# Side-chain replacements in a minibinder against a Methylovorus DUF2171 protein

A proline, flanked by leucine and glycine in a loop near the N terminus, marked the binding site on the target, a DUF2171 domain-containing protein from Methylovorus. All structures and binding outcomes described here were calculated, and none was measured.

Target sequence: MSVSHAILPGMPVLSAQNTKVGTVDGLEGTNLIKLTKDEQGQHHYIPKDWVASTDNAEVKLSCDEKRAVSEWLTQPN

Starting binder: MSKEALEAIKEVLSDPEQAELKESWFKFLEGVTEEEVIEIAKENLSPKMKKVLIAMYNYYLLVKAAKGGKKSKKG

Folding the sequences together gives this model.
């Protein structure tokens, strides 16, 4: 099996409408993607299950930006 | 390591955003083989991301070699 569809540091994370949600910092545990710090210095965490596609060196989510921001975590769970 | 590889490392690390991701790259690369890096590079990554991946992998190897070779003992 290949290691295709890798989620790499520095990849942009986009909503289903291609608006910017964040940038990949790395993976957290088995189920979370850690995003780089926002302008307040806060890291956020999103479920890997939200990822619809990793084509074109982008992490494209299945949800819109407002939902992502309202539901993302501020700590790993 | 070639001069081109060293220049690519320096170029990538000159970007503050990429320099901040160095530790994240090293964490990702821990336990990753050269064969796996090659397979990741063959995926549909942008040219810039391929350049960053290769540069960070080569830099990771340099840092590992330097740490392994710089042991001093003082009795």
């Amino acid at each position: 099996m290949s290691v295709s569809h890798a989620i790499l540091p520095g990849m942009p994370v986009l909503s289903a409408q291609n608006t910017k949600v964040g940038t990949v910092d790395g993976l957290e545990g088995t189920n979370l993607i850690k995003l780089t710090k926002d302008e307040q210095g806060q890291h956020h965490y999103i479920p890997k299950d939200w990822v619809a596609s990793t084509d074109n060196a982008e992490v494209k989510l299945s949800c819109d930006e407002k939902r992502a921001v309202s539901e993302w975590l501020t700590q790993p769970n | 390591m070639s001069k081109e590889a060293l220049e690519a490392i320096k170029e990538v690390l000159s970007d503050p955003e990429q320099a901040e991701l160095k530790e994240s790259w090293f964490k990702f690369l821990e336990g990753v083989t050269e064969e796996e890096v090659i397979e990741i590079a063959k995926e549909n990554l942008s040219p810039k991301m391929k350049k960053v991946l290769i540069a960070m992998y080569n830099y990771y190897l340099l840092v590992k070699a330097a740490k392994g070779g710089k042991k001093s003992k003082k009795g």

In the 75-residue starting binder, helix 2 faced target Leu8, Pro9 and Asp25, helix 3 met the target's N-terminal segment, and Met49 of helix 4 lay against target Leu8, Met11 and Ala57. Every replacement was made in the binder, and each candidate was compared with its parent sequence, the leading design at that point.

## Candidate 1

Leu21Lys, Trp25Tyr and Leu62Ala produced a large predicted loss. Leu21 and Trp25 had both rested against target Pro9, while Leu62 had no stable contact. The candidate could not be placed reliably, leaving the cause unresolved.

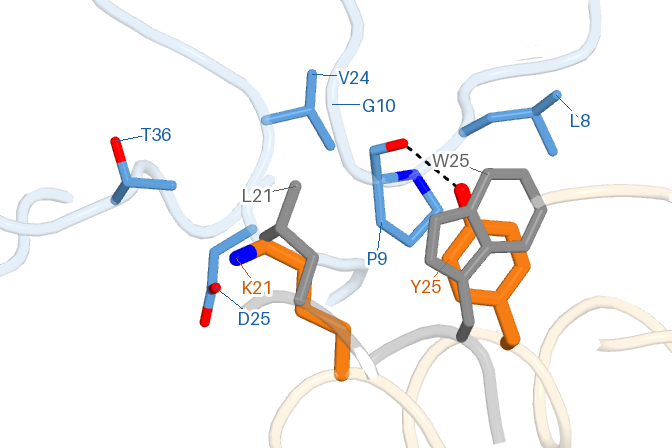
Leu21Lys and Trp25Tyr near target Leu8, Pro9 and Asp25, with old side chains gray, new ones orange and target residues blue. These views use one predicted model apiece and draw its polar contacts as dashes; the text counts only contacts that most of the models share.

## Candidate 2

Glu39Tyr with Ile40Leu left predicted affinity essentially unchanged. Tyr39 reached target Ser4, and Leu40 exchanged target Ala6 and Leu8 for Val3. New contacts may have offset lost ones, and the parent sequence was retained.

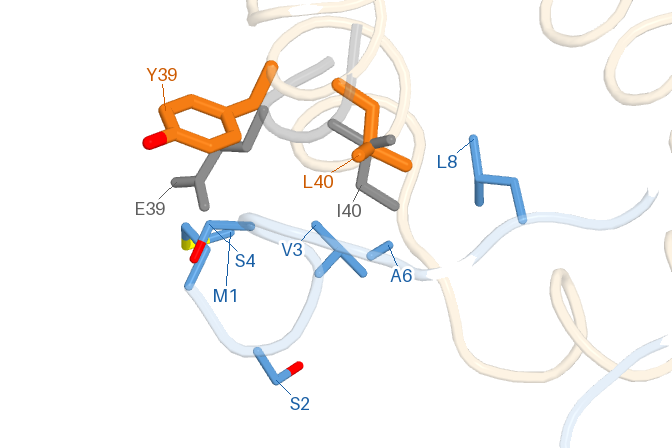
Glu39Tyr and Ile40Leu beside target Val3, Ser4, Ala6 and Leu8.

## Candidate 3

With Leu21Phe and Ile40Leu, the binder was predicted to bind more weakly. Phe21 spread beyond target Pro9 to Gly10, Asp25 and Thr36, while Leu40 kept only Ala6. Binder Ser24 lost its hydrogen bond to the target Asp25 side chain, possibly through crowding by the ring.

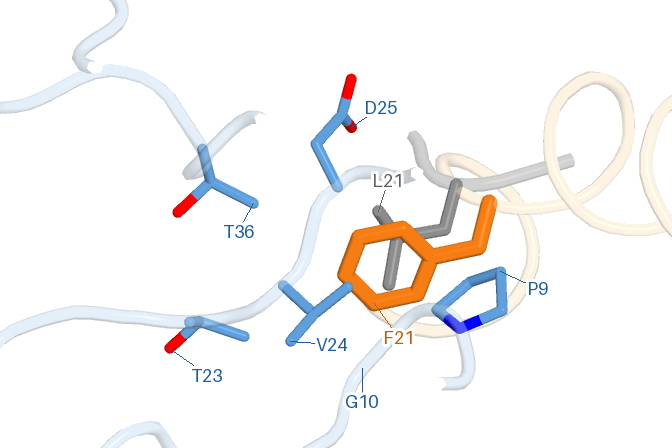
Leu21Phe near target Pro9, Gly10, Asp25 and Thr36.

## Candidate 4

Leu21Phe, Ser24Met and Glu43Asn scored far below the parent sequence. No dependable binding arrangement emerged. Methionine lacks the hydroxyl that Ser24 had offered target Asp25, a plausible but unisolated cause.

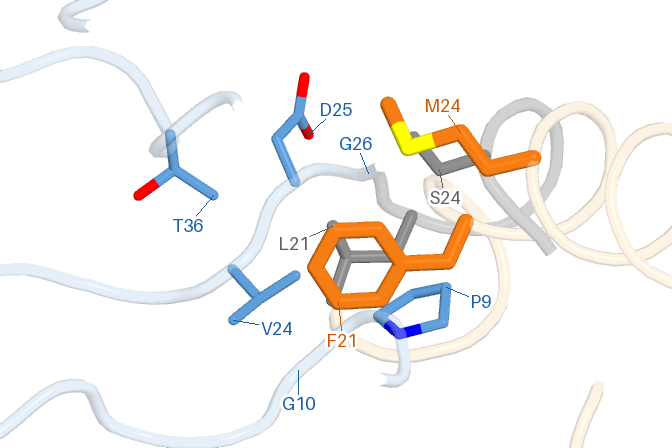
Leu21Phe and Ser24Met near target Pro9 and Asp25.

## Candidate 5

Predicted affinity decreased with Trp25Met and Glu43Lys. Met25 kept target Pro9 but not Leu8, and Lys43 gave up the contact with target Ser4. Proline stacks well against aromatic rings, so losing the ring may have mattered.

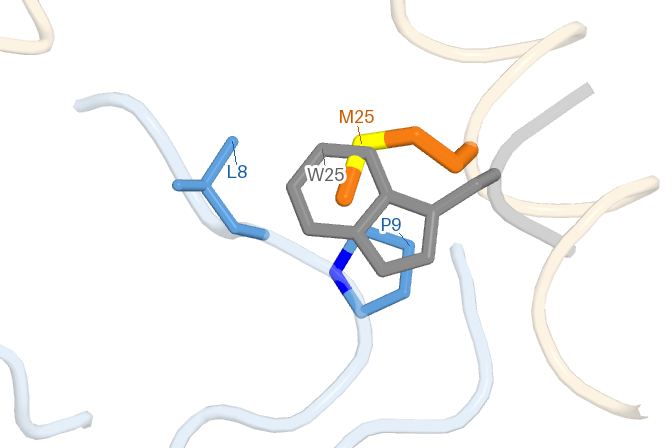
Trp25Met beside target Leu8 and Pro9.

## Candidate 6

Glu39Arg and Glu43Ile scored level with the parent sequence and were not adopted. Arg39 found no lasting partner, and Ile43 met target Val3 where glutamate had met Ser4. Neither acid appeared essential.

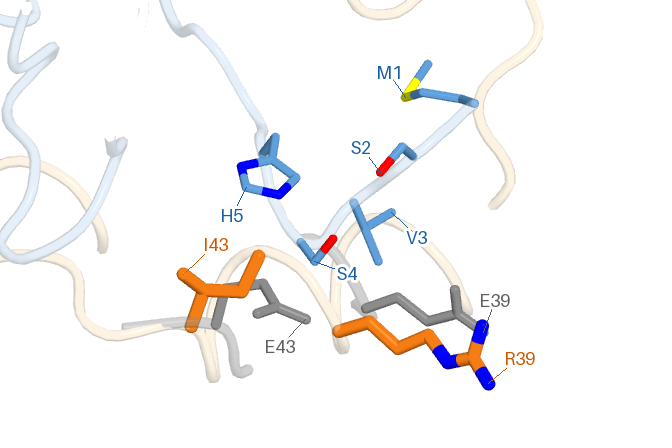
Glu39Arg and Glu43Ile along target Met1 to His5.

## Candidate 7

A large predicted loss followed Trp25Thr and Ser46Glu. The modelled complex was too uncertain to assign contacts. Threonine offers much less surface than the tryptophan that had covered target Leu8 and Pro9, although the new charge near target Ala57 could also have contributed.

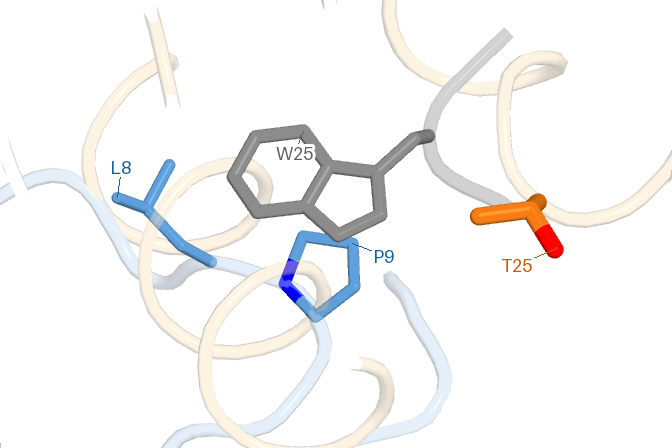
Trp25Thr, overlaid on the parent pose, beside target Leu8 and Pro9.

## Candidate 8

Lys27Arg, Leu45Glu and Lys74Ser outperformed the parent sequence in silico and were carried forward. Unlike the lysine, Arg27 formed a salt bridge with target Asp25, despite the nearby positive charge of target Lys34. Glu45 relinquished target Leu8, and position 74 stayed out of contact. The binder shifted, bringing its Phe28 and Ile40 against target His5. Either the bridge or the new seating could explain the gain.

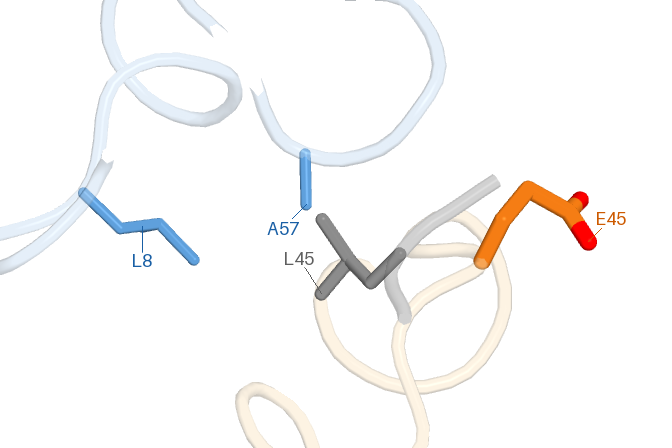
Leu45Glu near target Leu8 and Ala57.

## Candidate 9

Val32Ile and Glu43Ala gave a predicted gain, and both entered the parent sequence. Ala43 settled against target Met1, which glutamate had only grazed, suggesting that a small nonpolar group suited this methionine. Ile32, like valine, just brushed target His5.

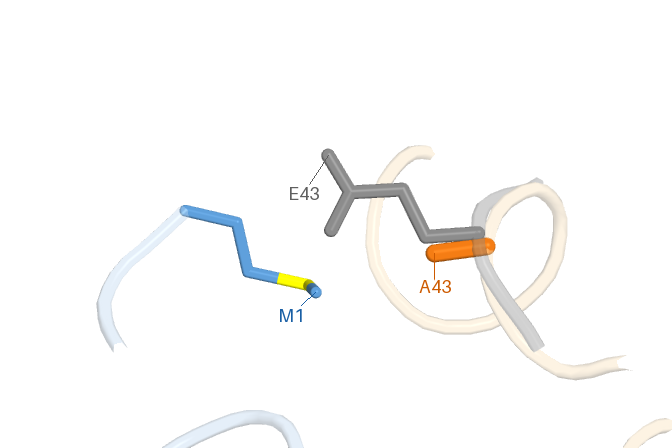
Glu43Ala beside target Met1.

## Candidate 10

Arg27Phe with Glu45Leu sharply decreased predicted affinity. Phe27 forfeited the salt bridge to target Asp25, and position 45 moved from the edge of target Asn56 back onto Leu8. The binder repositioned, and its Phe28 left target His5 and Pro9.

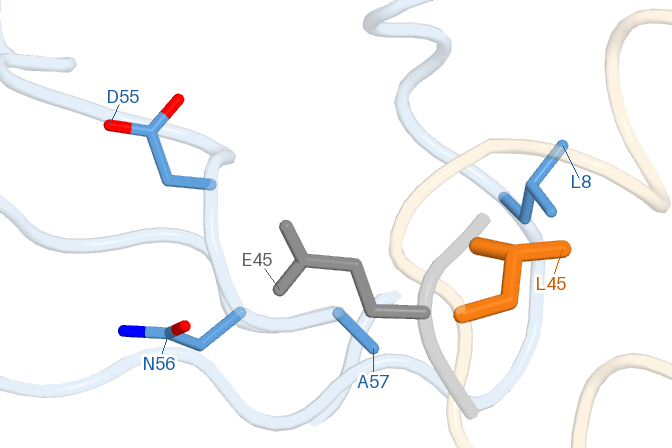
Glu45Leu near target Leu8 and Asn56.

## Candidate 11

Ala43Glu and Glu45Leu underperformed heavily in silico. Glu43 traded target Met1 for Ser4, while Leu45 engaged target Leu8 and Ala57. The pose changed and the salt bridge broke although binder Arg27 remained, suggesting that this polar contact depended on the overall seating.

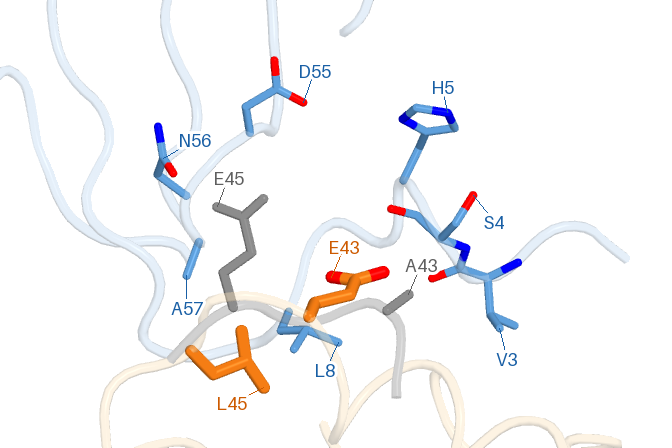
Ala43Glu and Glu45Leu near target Ser4, Leu8 and Ala57.

## Candidate 12

The binder carrying Ala43Asp and Glu45Val scored below the parent sequence. Asp43 left target Met1 and only skimmed Ser4, while Val45 lightly touched target Leu8 and Ala57. A shift again removed the salt bridge and drew binder Phe28 off target His5 and Pro9.

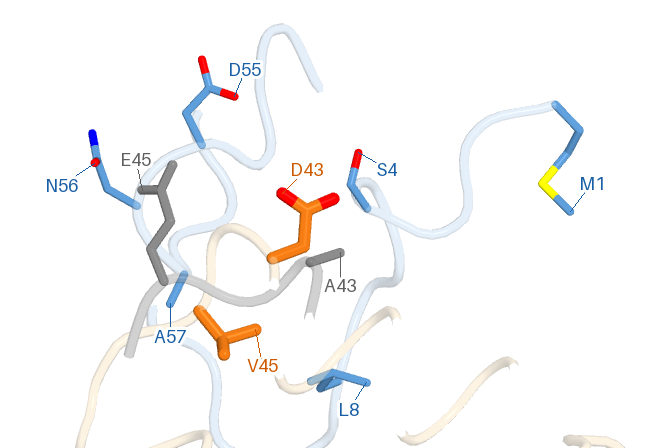
Ala43Asp and Glu45Val near target Met1, Ser4, Leu8 and Ala57.

## Candidate 13

Glu36Arg, Ile40Gln and Glu45Arg brought a large predicted loss. Ile40 had bridged target Met1, His5 and Leu8, whereas Gln40 hydrogen-bonded to the backbone of target Ala6. Arg36 grazed target Ser4, and Arg45 had no stable partner. The new bond apparently could not offset the lost packing and salt bridge in the displaced binder.

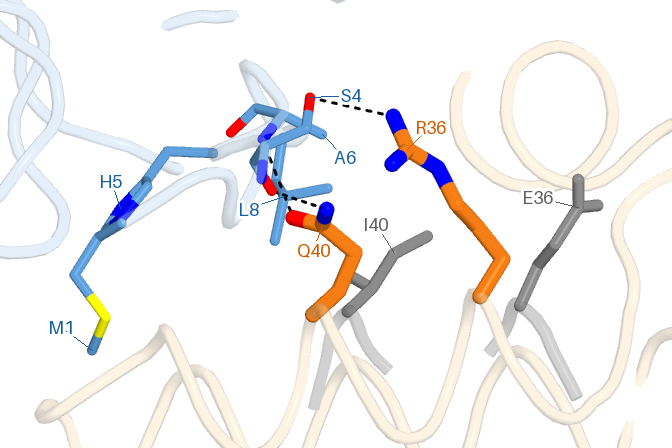
Glu36Arg and Ile40Gln near target Ser4, His5, Ala6 and Leu8.

## Candidate 14

With Leu6Lys, Ile32Val and Glu45Leu, the binder was predicted to bind far more weakly. Position 6 remained off the interface, Val32 lost touch with target His5, and Leu45 returned to target Leu8. Binder Phe28 and Ile40 also left His5. Leucine at 45 may have favored a less productive fit, though it was never tested alone.

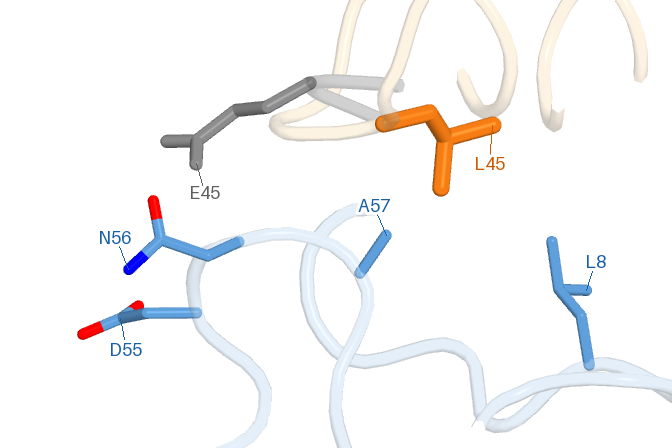
Glu45Leu near target Leu8, Asn56 and Ala57.

## Candidate 15

Predicted affinity fell steeply with Ile40Asn and Lys50Thr. Asn40 abandoned target Met1, His5 and Leu8 for glancing contacts with Val3 and Ala6, and the binder moved. Position 50 made no stable contact before or after, so the polar replacement at 40 was the likelier cause.

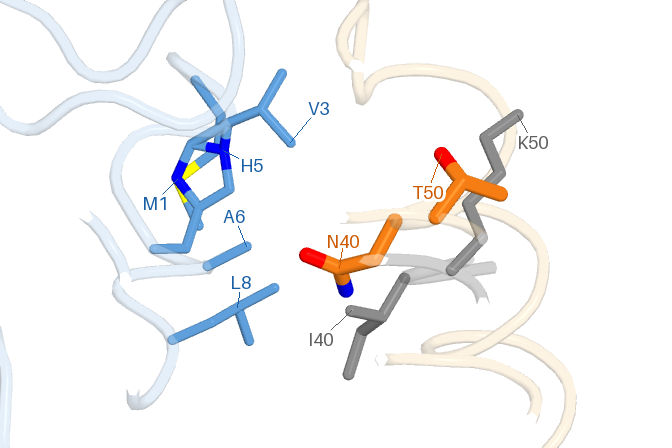
Ile40Asn and Lys50Thr, shown with target Met1, His5 and Leu8.

## Candidate 16

Ser24Phe and Ala43Pro scored far below the parent sequence. No credible pose was obtained. Phenylalanine could not reproduce the hydrogen bonds from Ser24 to target Asp25, and proline may have distorted helix 3 beside target Met1.

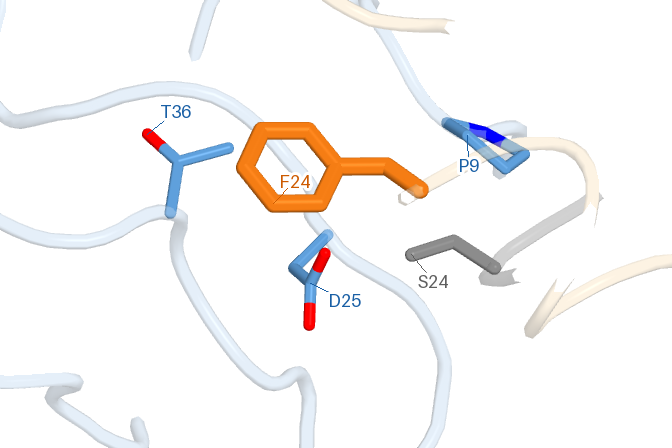
Ser24Phe near target Pro9, Asp25 and Thr36.

## Candidate 17

With Gln18Ile and Trp25Tyr, the binder was predicted to bind more tightly, and both were kept. Tyr25 gave up target Leu8 but stayed against Pro9 and hydrogen-bonded to its backbone. Binder Leu21 also regained Pro9. Position 18 had no stable contact, making tyrosine the likelier contributor. Its failure in candidate 1 may have reflected the accompanying replacements or the different parent.

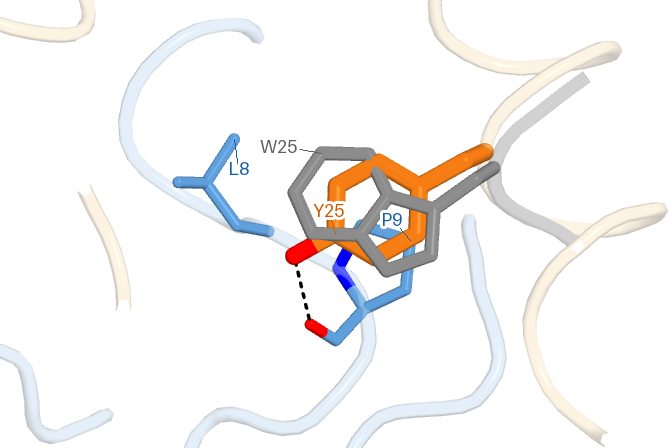
Trp25Tyr beside target Leu8 and Pro9.

## Candidate 18

Ile40Val and Asn44Thr underperformed markedly in silico. The shorter Val40 kept target Leu8 and met Val3 but lost Met1 and His5, while Thr44 stayed as peripheral as asparagine. Binder Phe28 and Ala43 also lost His5 and Met1, respectively, suggesting that isoleucine's extra carbon had supported this cluster.

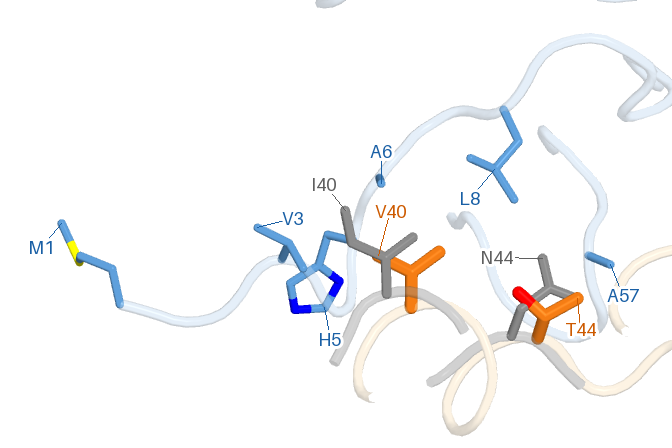
Ile40Val and Asn44Thr near target Met1, His5, Leu8 and Ala57.

## Candidate 19

Asn44Ile with Met49Val caused a large predicted loss. Ile44 remained marginal, whereas Val49 touched target Ala57 in place of Leu8 and Met11. Valine probably lacked methionine's reach into that nonpolar patch, and binder Phe28 also lost target His5.

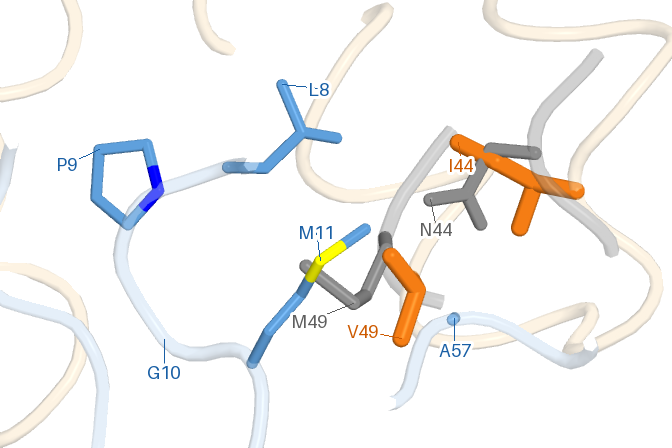
Asn44Ile and Met49Val near target Leu8, Met11 and Ala57.

## Final design and target preferences

Candidate 17 was the best overall, scoring far above the starting binder with a confidently modelled interface. It carried Gln18Ile, Trp25Tyr, Lys27Arg, Val32Ile, Glu43Ala, Leu45Glu and Lys74Ser.

Final binder: MSKEALEAIKEVLSDPEIAELKESYFRFLEGITEEEVIEIAKANESPKMKKVLIAMYNYYLLVKAAKGGKKSKSG

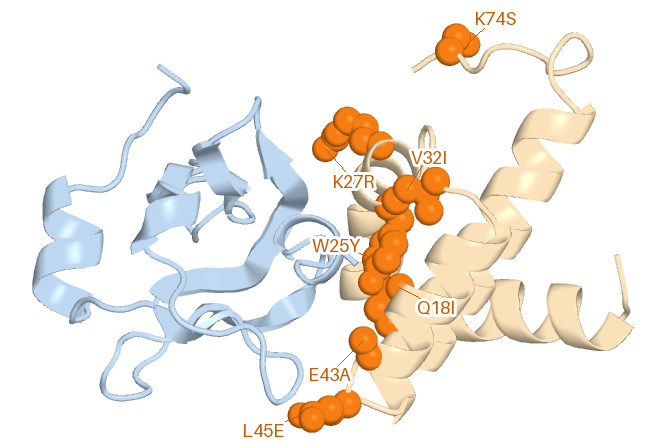
The final complex, with the target pale blue, the binder pale orange and side chains differing from the start as orange spheres.

Although no replacement was tested alone, the predictions favored surrounding target Pro9 with binder Leu21, Phe28 and an aromatic residue at 25, preferably a tyrosine able to bond to the backbone. Target Asp25 was best served by a small hydroxyl at binder position 24 and arginine at 27.

Target Met1, His5 and Leu8 favored nonpolar partners: isoleucine at 40, supported by Phe28, Ile32 and a small Ala43. Binder Met49 supplied the length to span target Leu8 and Met11. Position 45 favored glutamate, which in the final model hydrogen-bonded to the backbone of target Asn56.

The predictions argued against bulk at 24, nonaromatic residues at 25, shorter or polar residues at 40, acids at 43, valine at 49, and nonpolar or basic residues at 45. Added local contacts were generally no advantage when the binder lost its hold on target His5 or Asp25.